Student: How does a binder grip a patch that offers exposed strand backbone, aromatic rings, a few oily side chains and several positive charges, all close together? The target is the fibronectin type-III domain of mouse ephrin type-B receptor 2, a receptor tyrosine kinase that recognizes ephrins on neighboring cells. The binder is a nanobody, and I number both chains sequentially from the first residue shown.
Target sequence: APSAVSIMHQVSRTVDSITLSWSQPDQPNGVILDYELQYYEKELSEYNATAIKSPTNTVTVQGLKAGAIYVFQVRARTVAGYGRYSGKMYFQTMTE
Starting nanobody sequence: EVQLVESGGGLVQAGGSLRLSCVASGITVETANLAWYRQPPGNERDWVATIFLDVIDYADSVKGRFTVSRDNAKNTLYLQMNSLEPEDTATYYCWDTNNRIWGQGTLVTVSS

Predicted complex (target, then binder):
Amino acid sequence: APSAVSIMHQVSRTVDSITLSWSQPDQPNGVILDYELQYYEKELSEYNATAIKSPTNTVTVQGLKAGAIYVFQVRARTVAGYGRYSGKMYFQTMTE
Amino acid sequence: EVQLVESGGGLVQAGGSLRLSCVASGITVETANLAWYRQPPGNERDWVATIFLDVIDYADSVKGRFTVSRDNAKNTLYLQMNSLEPEDTATYYCWDTNNRIWGQGTLVTVSS
Repeated sequence: APSAVSIMHQVSRTVDSITLSWSQPDQPNGVILDYELQYYEKELSEYNATAIKSPTNTVTVQGLKAGAIYVFQVRARTVAGYGRYSGKMYFQTMTE
Repeated sequence: EVQLVESGGGLVQAGGSLRLSCVASGITVETANLAWYRQPPGNERDWVATIFLDVIDYADSVKGRFTVSRDNAKNTLYLQMNSLEPEDTATYYCWDTNNRIWGQGTLVTVSS
């Protein structure tokens, strides 16, 4: 399985979206097939997390509340399965 | 122009404590999106803790033992490490998420 993705950064944001990009795992241990991003609003619990699959190391998350802080984690997948999730990354949408 | 400089690492016995410092320039620690990471010898860099505005969060492996804090007057981020275990041996890095800047790291060795 791939190693954990170490870092993620915000490429851009709006009042209702955040575009994120992340590093590939230091040790992919195979061909990276895709990534799974999980996110939830900080004020809510992780039980409310939404998952998004991305074939690349970037994604635009839409439908977000303005001025809210969201919690993000990502993991890579190979034929051997998913690696561990990254650490929790916090990003905020623009305020109205 | 953004710089992060870690210090405070060293050799400590299991069960001991250390406080790491990350002195910042070019940013304001009070509002910055900062994190601590660690890299055990021969392993990948692992997330330890995040501090951003009123958010402080920790990896499960360090909760209850590690505490992040700021000194805004010194523009410094701290990591207080208690009840250290050999598994905590690593080079510890400060990370500025928005500017994507790493510090150079400080080595912590925990002996059994």

Tutor: By answering each feature with a suitable partner. Everything we discuss, structures and outcomes alike, is computed; none of it has been measured in a laboratory. In the starting model, the binder's Asn33 and Thr50 hydrogen-bond to the target's backbone at Tyr90 and Lys88. Its Phe52 lies against the target's Tyr90 and Gln92, Asp46 pairs with Arg84, and Trp95 and Trp102 cover Ile7. This starting design is our first baseline, and an edit joins the baseline only if it is predicted to improve it.

Student: Let me begin in CDR2, where the binder's Asp54 sits near the target's Lys42. Does aspartate 54 to glutamate reduce how well the binder holds onto the target?

Tutor: No, the predicted hold is about the same, so the baseline stays as it is. Asp54 makes only slight contact with Lys42. Glu54 keeps the negative charge but comes close to the target's Glu43, which is also negative. Perhaps the retained charge and this new repulsion roughly cancel.

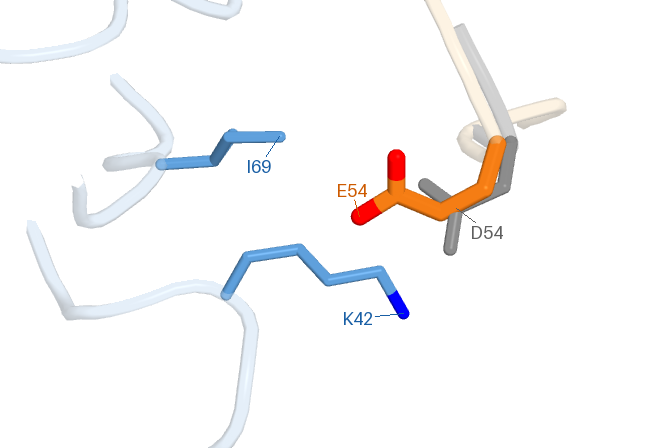
Aspartate 54 to glutamate, with the old side chain in gray, the new one in orange, and the target's Lys42 and Ile69 in blue. These views use one predicted model apiece and draw its polar contacts as dashes; the text goes by what most predictions agree on, which may be fewer bonds.

Student: Two positions earlier in CDR2 is Phe52. Label the phenylalanine 52 to leucine mutant as gain, loss, or neutral with respect to binding.

Tutor: Loss, by prediction, and the edit is not kept. Phe52 rests on the target's Tyr90 and Gln92. Leu52 reaches Ile69, Tyr90 and Phe91 instead, so it still has oily contacts, but it has no aromatic ring to set against them. Elsewhere, the binder's Asp46 loses its salt bridge with Arg84 and Trp47 loses its contact with Lys88, while Glu44 gains one with Asp26. The missing ring probably matters, though those distant losses may contribute.

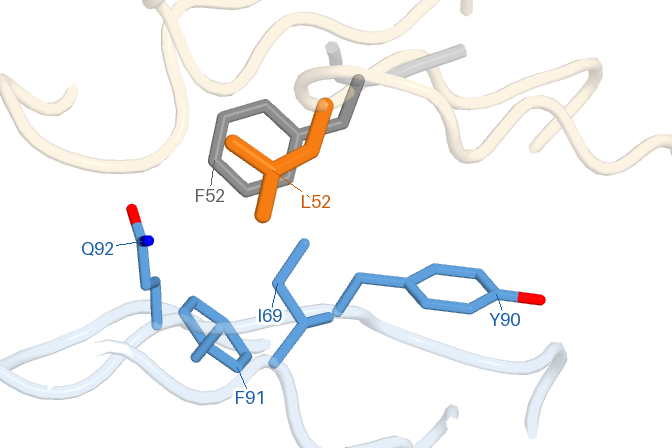
Phenylalanine 52 to leucine, shown with the target's Ile69, Tyr90, Phe91 and Gln92.

Student: Back to position 54, this time with the charge reversed. Classify the effect of aspartate 54 to lysine on binding to the target as increased, decreased, or unchanged.

Tutor: Decreased, according to the prediction, so the baseline keeps Asp54. The slight contact with the target's Lys42 disappears, and Lys54 settles on no target residue. The likely reason is charge: a lysine facing a lysine is repelled, whereas aspartate is attracted.

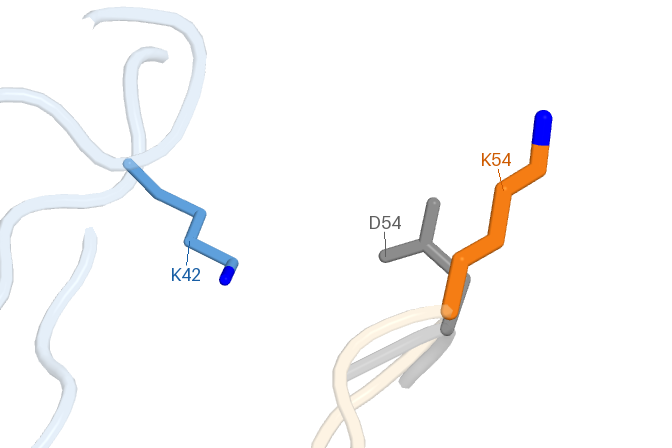
Aspartate 54 to lysine, shown with the target's Lys42.

Student: Asp57, at the far end of CDR2, hydrogen-bonds to the target's Tyr90 and also lies against it. Would aspartate 57 to tyrosine likely compromise the hold of the binder on the target?

Tutor: Yes, and severely, the prediction suggests; the edit is set aside. The model cannot place Tyr57 reliably, so its new contacts can't be read. What we can say is that a small, negatively charged side chain gives way to a large, neutral aromatic one. The added bulk and the lost charge are both plausible causes.

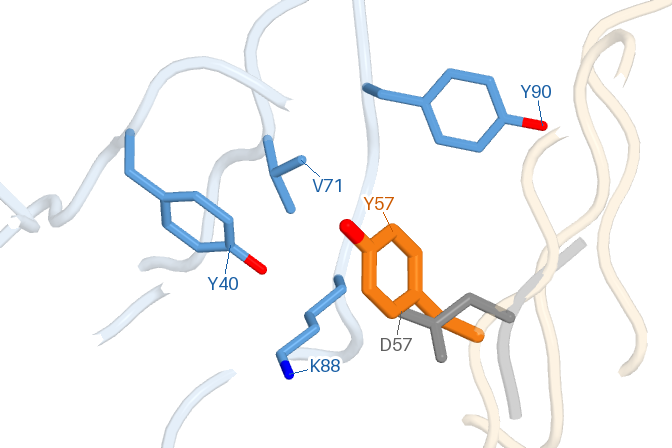
Aspartate 57 to tyrosine, shown with the target's Tyr40, Val71, Lys88 and Tyr90.

Student: I'm tempted to drop phenylalanine 52 to isoleucine from the panel. Would that mean missing a better binder?

Tutor: No, drop it; predicted binding falls by a wide margin. Phe52 has its contacts with the target's Tyr90 and Gln92, while Ile52 has no dependable position in the model. Isoleucine is oily but not aromatic, like the leucine we tried here, so the ring again looks like the feature that is missed.

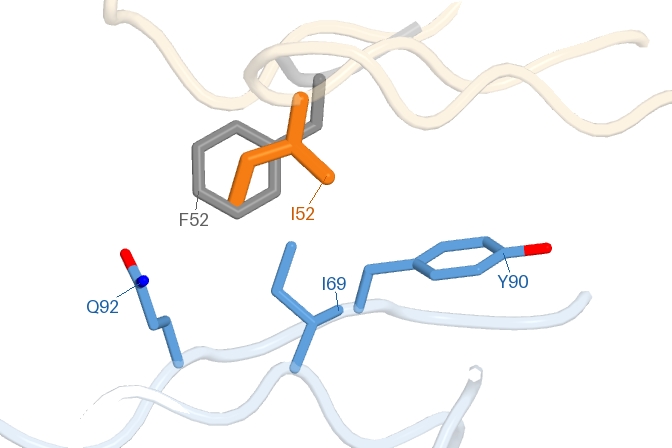
Phenylalanine 52 to isoleucine, shown with the target's Ile69, Tyr90 and Gln92.

Student: Over in CDR3, Arg100 hydrogen-bonds to the target's His9 and lies against it. I hope you don't mind my asking, but does arginine 100 to lysine reduce how well the binder holds on?

Tutor: Yes, the hold is predicted to weaken, and Arg100 stays in the baseline. The model gives no trustworthy placement for Lys100. Since both side chains are positively charged, charge alone probably isn't what makes arginine useful here; its larger, flatter end group may be.

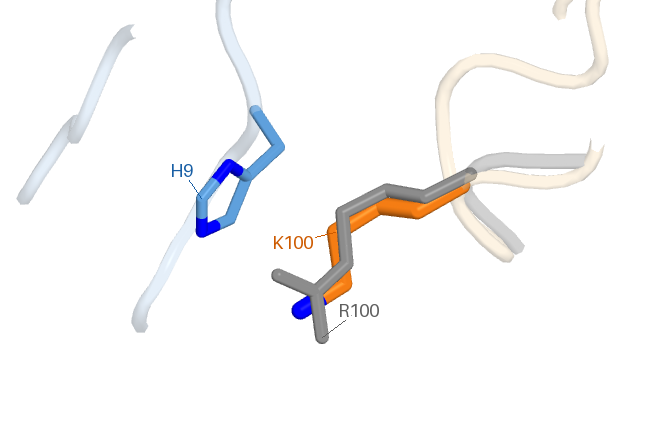
Arginine 100 to lysine, shown with the target's His9.

Student: Two residues before that is Asn98, which just grazes the target's Phe91. Label the asparagine 98 to aspartate mutant as gain, loss, or neutral.

Tutor: Gain, in the prediction, so Asp98 is carried forward and the baseline changes. The contacts don't explain why: Asp98 grazes Phe91 just as Asn98 does. The edit adds a negative charge to the binder, but no new partner for that charge appears.

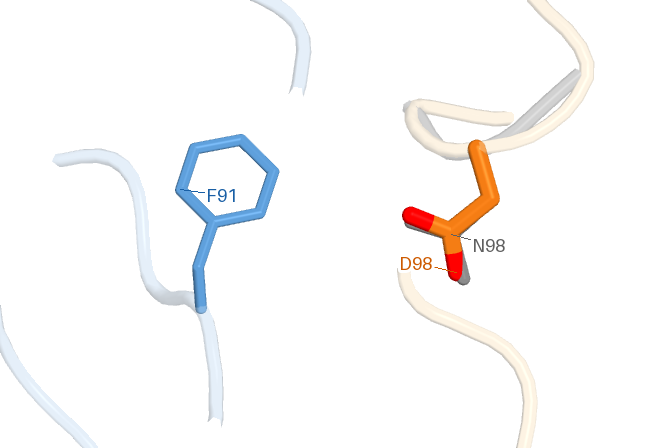
Asparagine 98 to aspartate, shown with the target's Phe91.

Student: With Asp98 in place, I'd like to revisit an earlier edit. Classify the effect of phenylalanine 52 to isoleucine on binding to this new baseline's target site: increased, decreased, or unchanged?

Tutor: Decreased, and again the predicted drop is large, so Phe52 remains. Phe52 still lies on the target's Tyr90 and Gln92 beforehand, and Ile52 still can't be placed with confidence. The new residue at 98 doesn't rescue the edit, which fits the idea that this spot favors an aromatic ring.

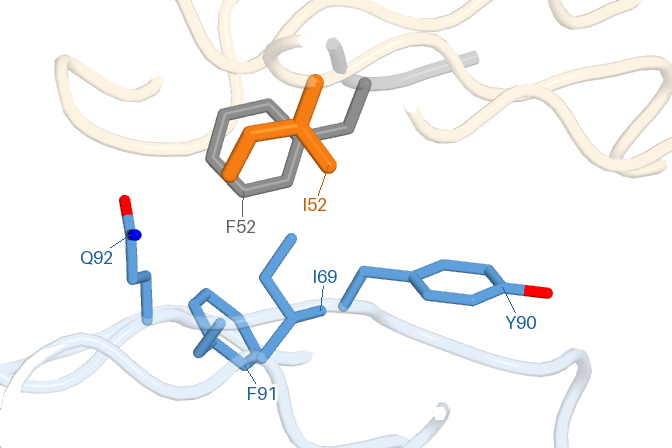
Phenylalanine 52 to isoleucine in the Asp98 background, shown with the target's Ile69, Tyr90, Phe91 and Gln92.

Student: Its neighbor Leu53 lightly touches the target's Ile69 and Gln92. Would leucine 53 to arginine likely compromise the hold of the binder on the target?

Tutor: Yes, it likely does, by prediction, and the baseline is unchanged. Arg53 keeps a light touch on Gln92 but loses Ile69. A charged side chain is a poor match for an oily isoleucine, which may be part of the cost.

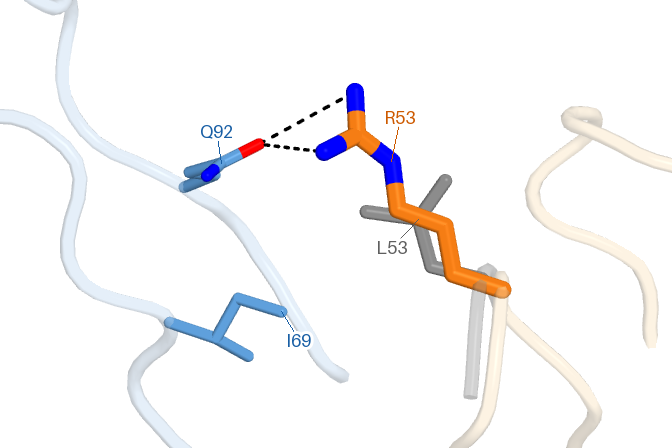
Leucine 53 to arginine, shown with the target's Ile69 and Gln92.

Student: Thr50 opens CDR2; its side chain hydrogen-bonds to the backbone of the target's Lys88 and lies against Tyr90. I'm tempted to drop threonine 50 to lysine from the panel. Would I miss a better binder?

Tutor: No, drop it; binding is predicted to decline steeply. Lys50 has no reliable placement, so neither of threonine's contacts can be counted on. A long, positively charged side chain is probably unwelcome where a small, neutral one fits, especially with the target's own Lys88 nearby.

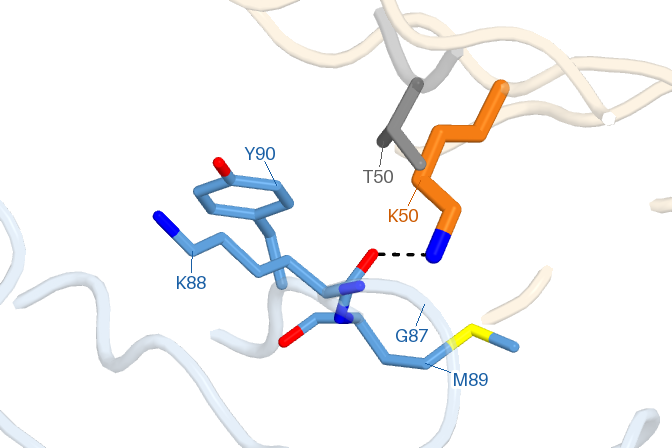
Threonine 50 to lysine, shown with the target's Gly87, Lys88, Met89 and Tyr90.

Student: CDR3 begins with Trp95, which covers the target's Ile7. Does tryptophan 95 to valine reduce how well the binder holds onto the target?

Tutor: Yes, the predicted hold is reduced, and Trp95 stays. Val95 only brushes Ile7. The binder's Arg45 gains a salt bridge with the target's Asp26, but that doesn't make up the difference. Valine seems to surrender most of the tryptophan's contact while, as a nonpolar side chain, offering no hydrogen bond in return.

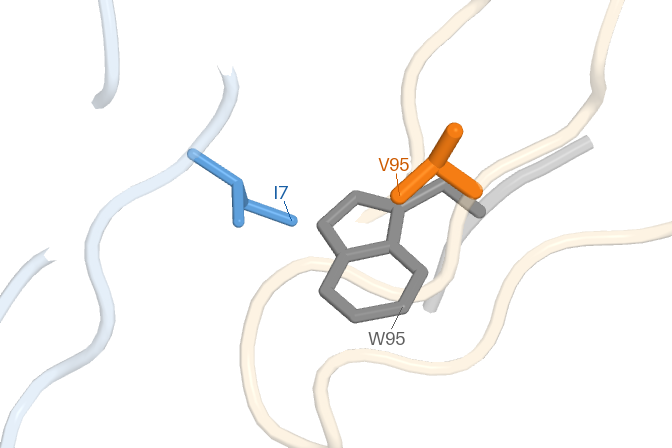
Tryptophan 95 to valine, shown with the target's Ile7.

Student: Let me return to Leu53 with something smaller and uncharged. Label the leucine 53 to threonine mutant as gain, loss, or neutral.

Tutor: Loss, the prediction says, so leucine is retained. Thr53 still brushes the target's Ile69 but no longer reaches Gln92. Like arginine, threonine is less oily than leucine, and that shared trait may be why both edits fall short. The contacts are slight in every case, so I hold this reading loosely.

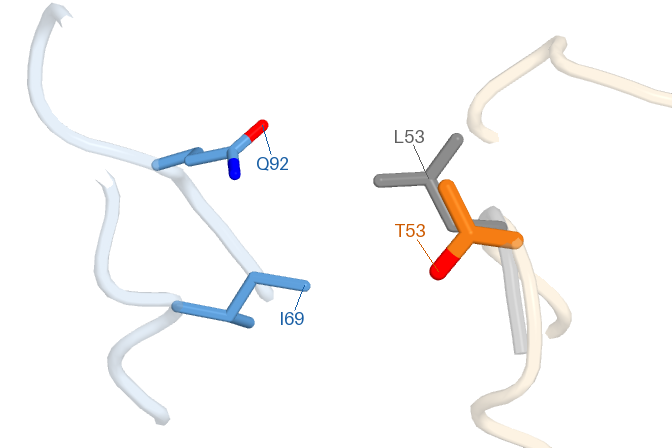
Leucine 53 to threonine, shown with the target's Ile69 and Gln92.

Student: In CDR1, the side chain of Asn33 hydrogen-bonds to the backbone of the target's Tyr90. Classify the effect of asparagine 33 to lysine on binding as increased, decreased, or unchanged.

Tutor: Decreased, with a large predicted loss; the baseline keeps Asn33. Lys33 can't be placed with confidence, so the backbone hydrogen bond has no assured replacement. Lysine is longer than asparagine and carries a charge, and either change could disturb a close contact of this kind.

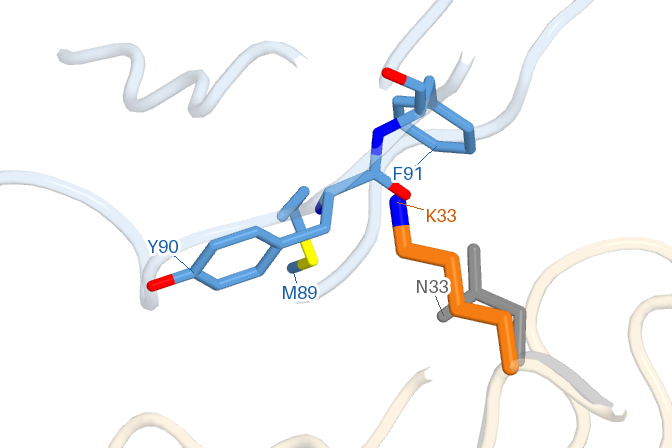
Asparagine 33 to lysine, with the mutant laid onto the earlier design's pose and the target's Met89, Tyr90 and Phe91 drawn.

Student: At Arg100 again, would arginine 100 to valine likely compromise the hold of the binder on the target?

Tutor: Yes, likely by a great deal, according to the prediction, so arginine stays. Val100 still lies against the target's His9, but the hydrogen bond to it is gone, as a nonpolar side chain can't form one. The binder's Thr50 also loses its hydrogen bond to the backbone of Lys88. Losing polar contacts is the probable reason.

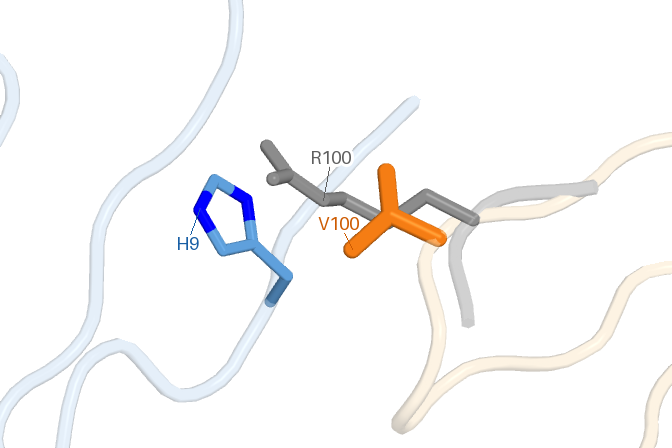
Arginine 100 to valine, shown with the target's His9.

Student: And Asn33 with its side chain removed? I'm tempted to drop asparagine 33 to glycine from the panel. Would that mean missing a better binder?

Tutor: No, drop it; predicted binding is far poorer. Glycine has no side chain to hydrogen-bond to the backbone of the target's Tyr90, and the model finds no dependable arrangement here. Taken with the lysine result, this suggests that asparagine's particular size and polarity matter.

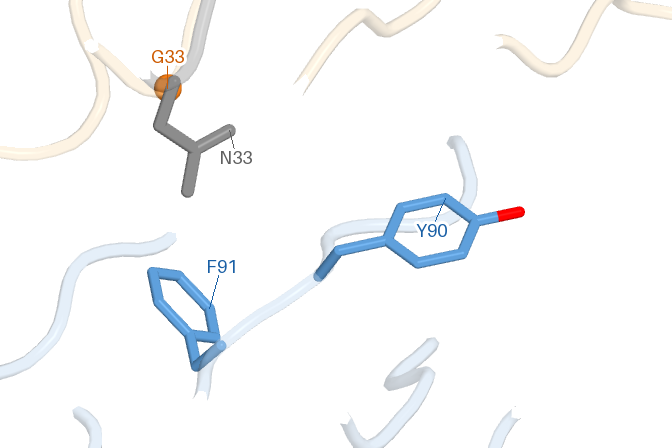
Asparagine 33 to glycine, shown with the target's Tyr90 and Phe91.

Student: Trp95 once more, now with a polar replacement. Does tryptophan 95 to glutamine reduce how well the binder holds onto the target?

Tutor: No, the hold is predicted to become firmer, and Gln95 joins Asp98 in the baseline. The tryptophan's contact with the target's Ile7 goes, but the side chain of Gln95 hydrogen-bonds to the backbone of Ser6. Around it, the binder's Arg100 now lies on Ile7 and Trp102 on Ser6, while Glu44 loses its hydrogen bond to Ser3. The new backbone hydrogen bond, which valine could not supply, is a likely contributor.

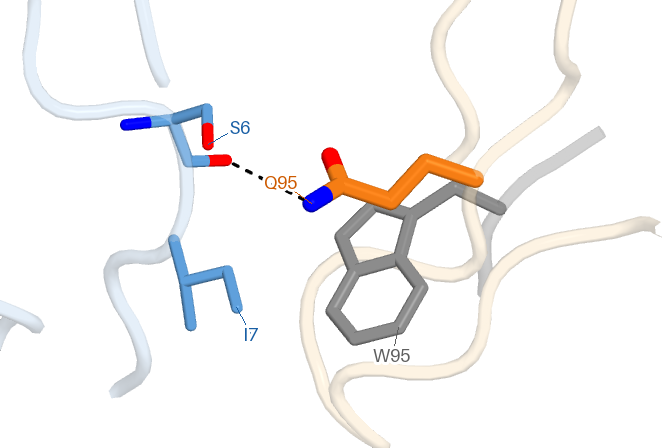
Tryptophan 95 to glutamine, shown with the target's Ser6 and Ile7.

Student: Ile51 sits in CDR2 but has no steady contact with the target. Label the isoleucine 51 to valine mutant as gain, loss, or neutral.

Tutor: Gain, by prediction, and Val51 is carried forward too. Val51 has no steady target contact either, so the contacts leave the improvement unexplained. The edit trims a little bulk and stays oily; an indirect effect on the neighboring CDR2 residues is possible, but nothing here shows it.

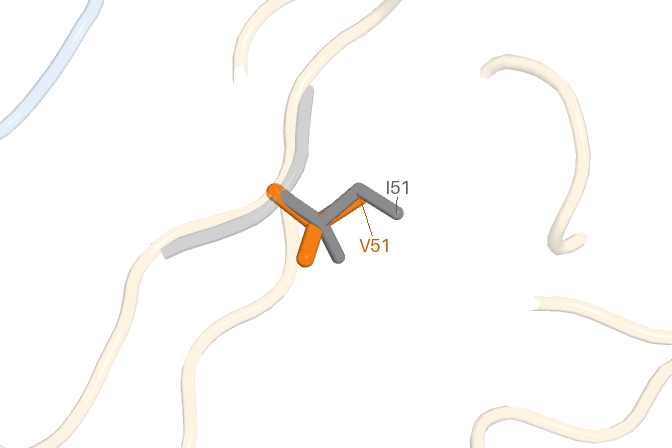
Isoleucine 51 to valine, with no target residue close enough to be drawn.

Student: Ala32, in CDR1, is also out of the target's reach. Classify the effect of alanine 32 to glycine on binding as increased, decreased, or unchanged.

Tutor: Unchanged, or nearly so, in the prediction, and the baseline keeps Ala32. Neither residue has a steady contact with the target, and the edit removes very little, so a small effect is unsurprising.

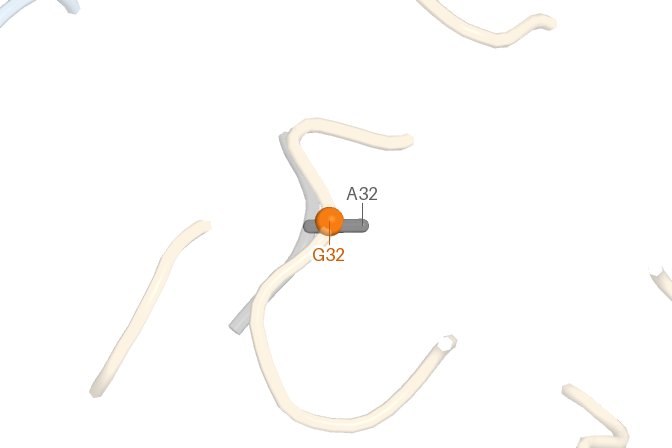
Alanine 32 to glycine, with no target residue close enough to be drawn.

Student: Thr97, in CDR3, lies against the target's Phe91. Would threonine 97 to glutamate likely compromise the hold of the binder on the target?

Tutor: Yes, drastically, if the prediction holds, so Thr97 stays. Glu97 has no reliable placement. Putting a negative charge where a small, neutral side chain met an aromatic ring is the probable problem.

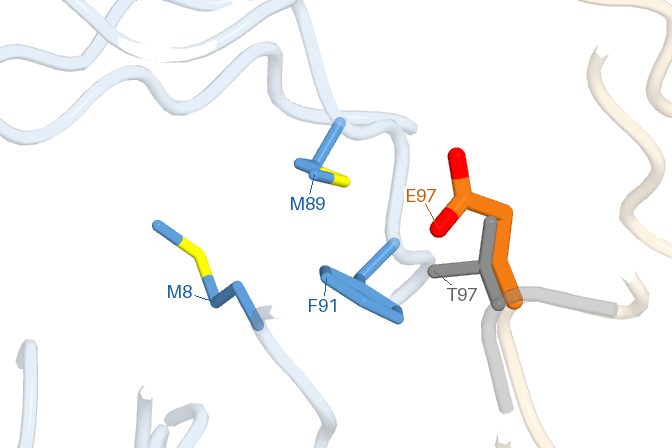
Threonine 97 to glutamate, shown with the target's Met8, Met89 and Phe91.

Student: So where does the baseline end up?

Tutor: With three edits: asparagine 98 to aspartate, tryptophan 95 to glutamine, and isoleucine 51 to valine. Together they make the best design overall, predicted to bind far better than the start.
Final nanobody sequence: EVQLVESGGGLVQAGGSLRLSCVASGITVETANLAWYRQPPGNERDWVATVFLDVIDYADSVKGRFTVSRDNAKNTLYLQMNSLEPEDTATYYCQDTDNRIWGQGTLVTVSS

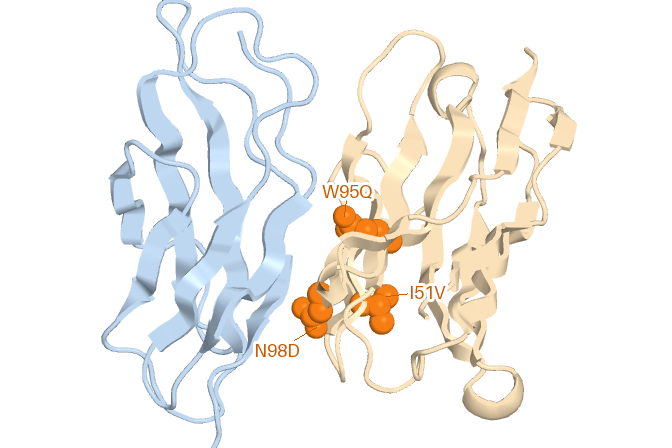
The whole final complex, with the target in pale blue, the binder in pale orange, and the side chains that differ from the start as orange spheres.

Student: What does this target want from a binder, then?

Tutor: The predictions favor small, neutral, polar side chains that hydrogen-bond to its backbone: Asn33 to Tyr90, Thr50 to Lys88, and Gln95 to Ser6. Lysine is predicted to be costly at 33 and 50, and so is glycine at 33. At 52 they favor an aromatic ring over Tyr90 and its neighbors, since leucine and isoleucine both fall short. At 97, a small, neutral threonine suits Phe91 and glutamate does not.

Charge matters as well. The site's Lys42, Arg84 and Lys88 favor negative partners. At 54, aspartate and glutamate come out about equal, while lysine is worse. Asp57 pairs with Lys88 in the final model, where Asp46 and Glu44 both pair with Arg84. Tyrosine is a poor substitute at 57, though 44 and 46 were never varied. Near Ile7 and His9, arginine is favored at 100 over lysine or valine, and at 53 leucine over arginine or threonine.

Tyr37, Trp47, Val55 and Trp102 also touch the target, but they went untested, so their importance is only presumed. And the gains at 98 and 51 remain unexplained by contacts: keep those edits as predicted improvements, without drawing a chemical rule from them.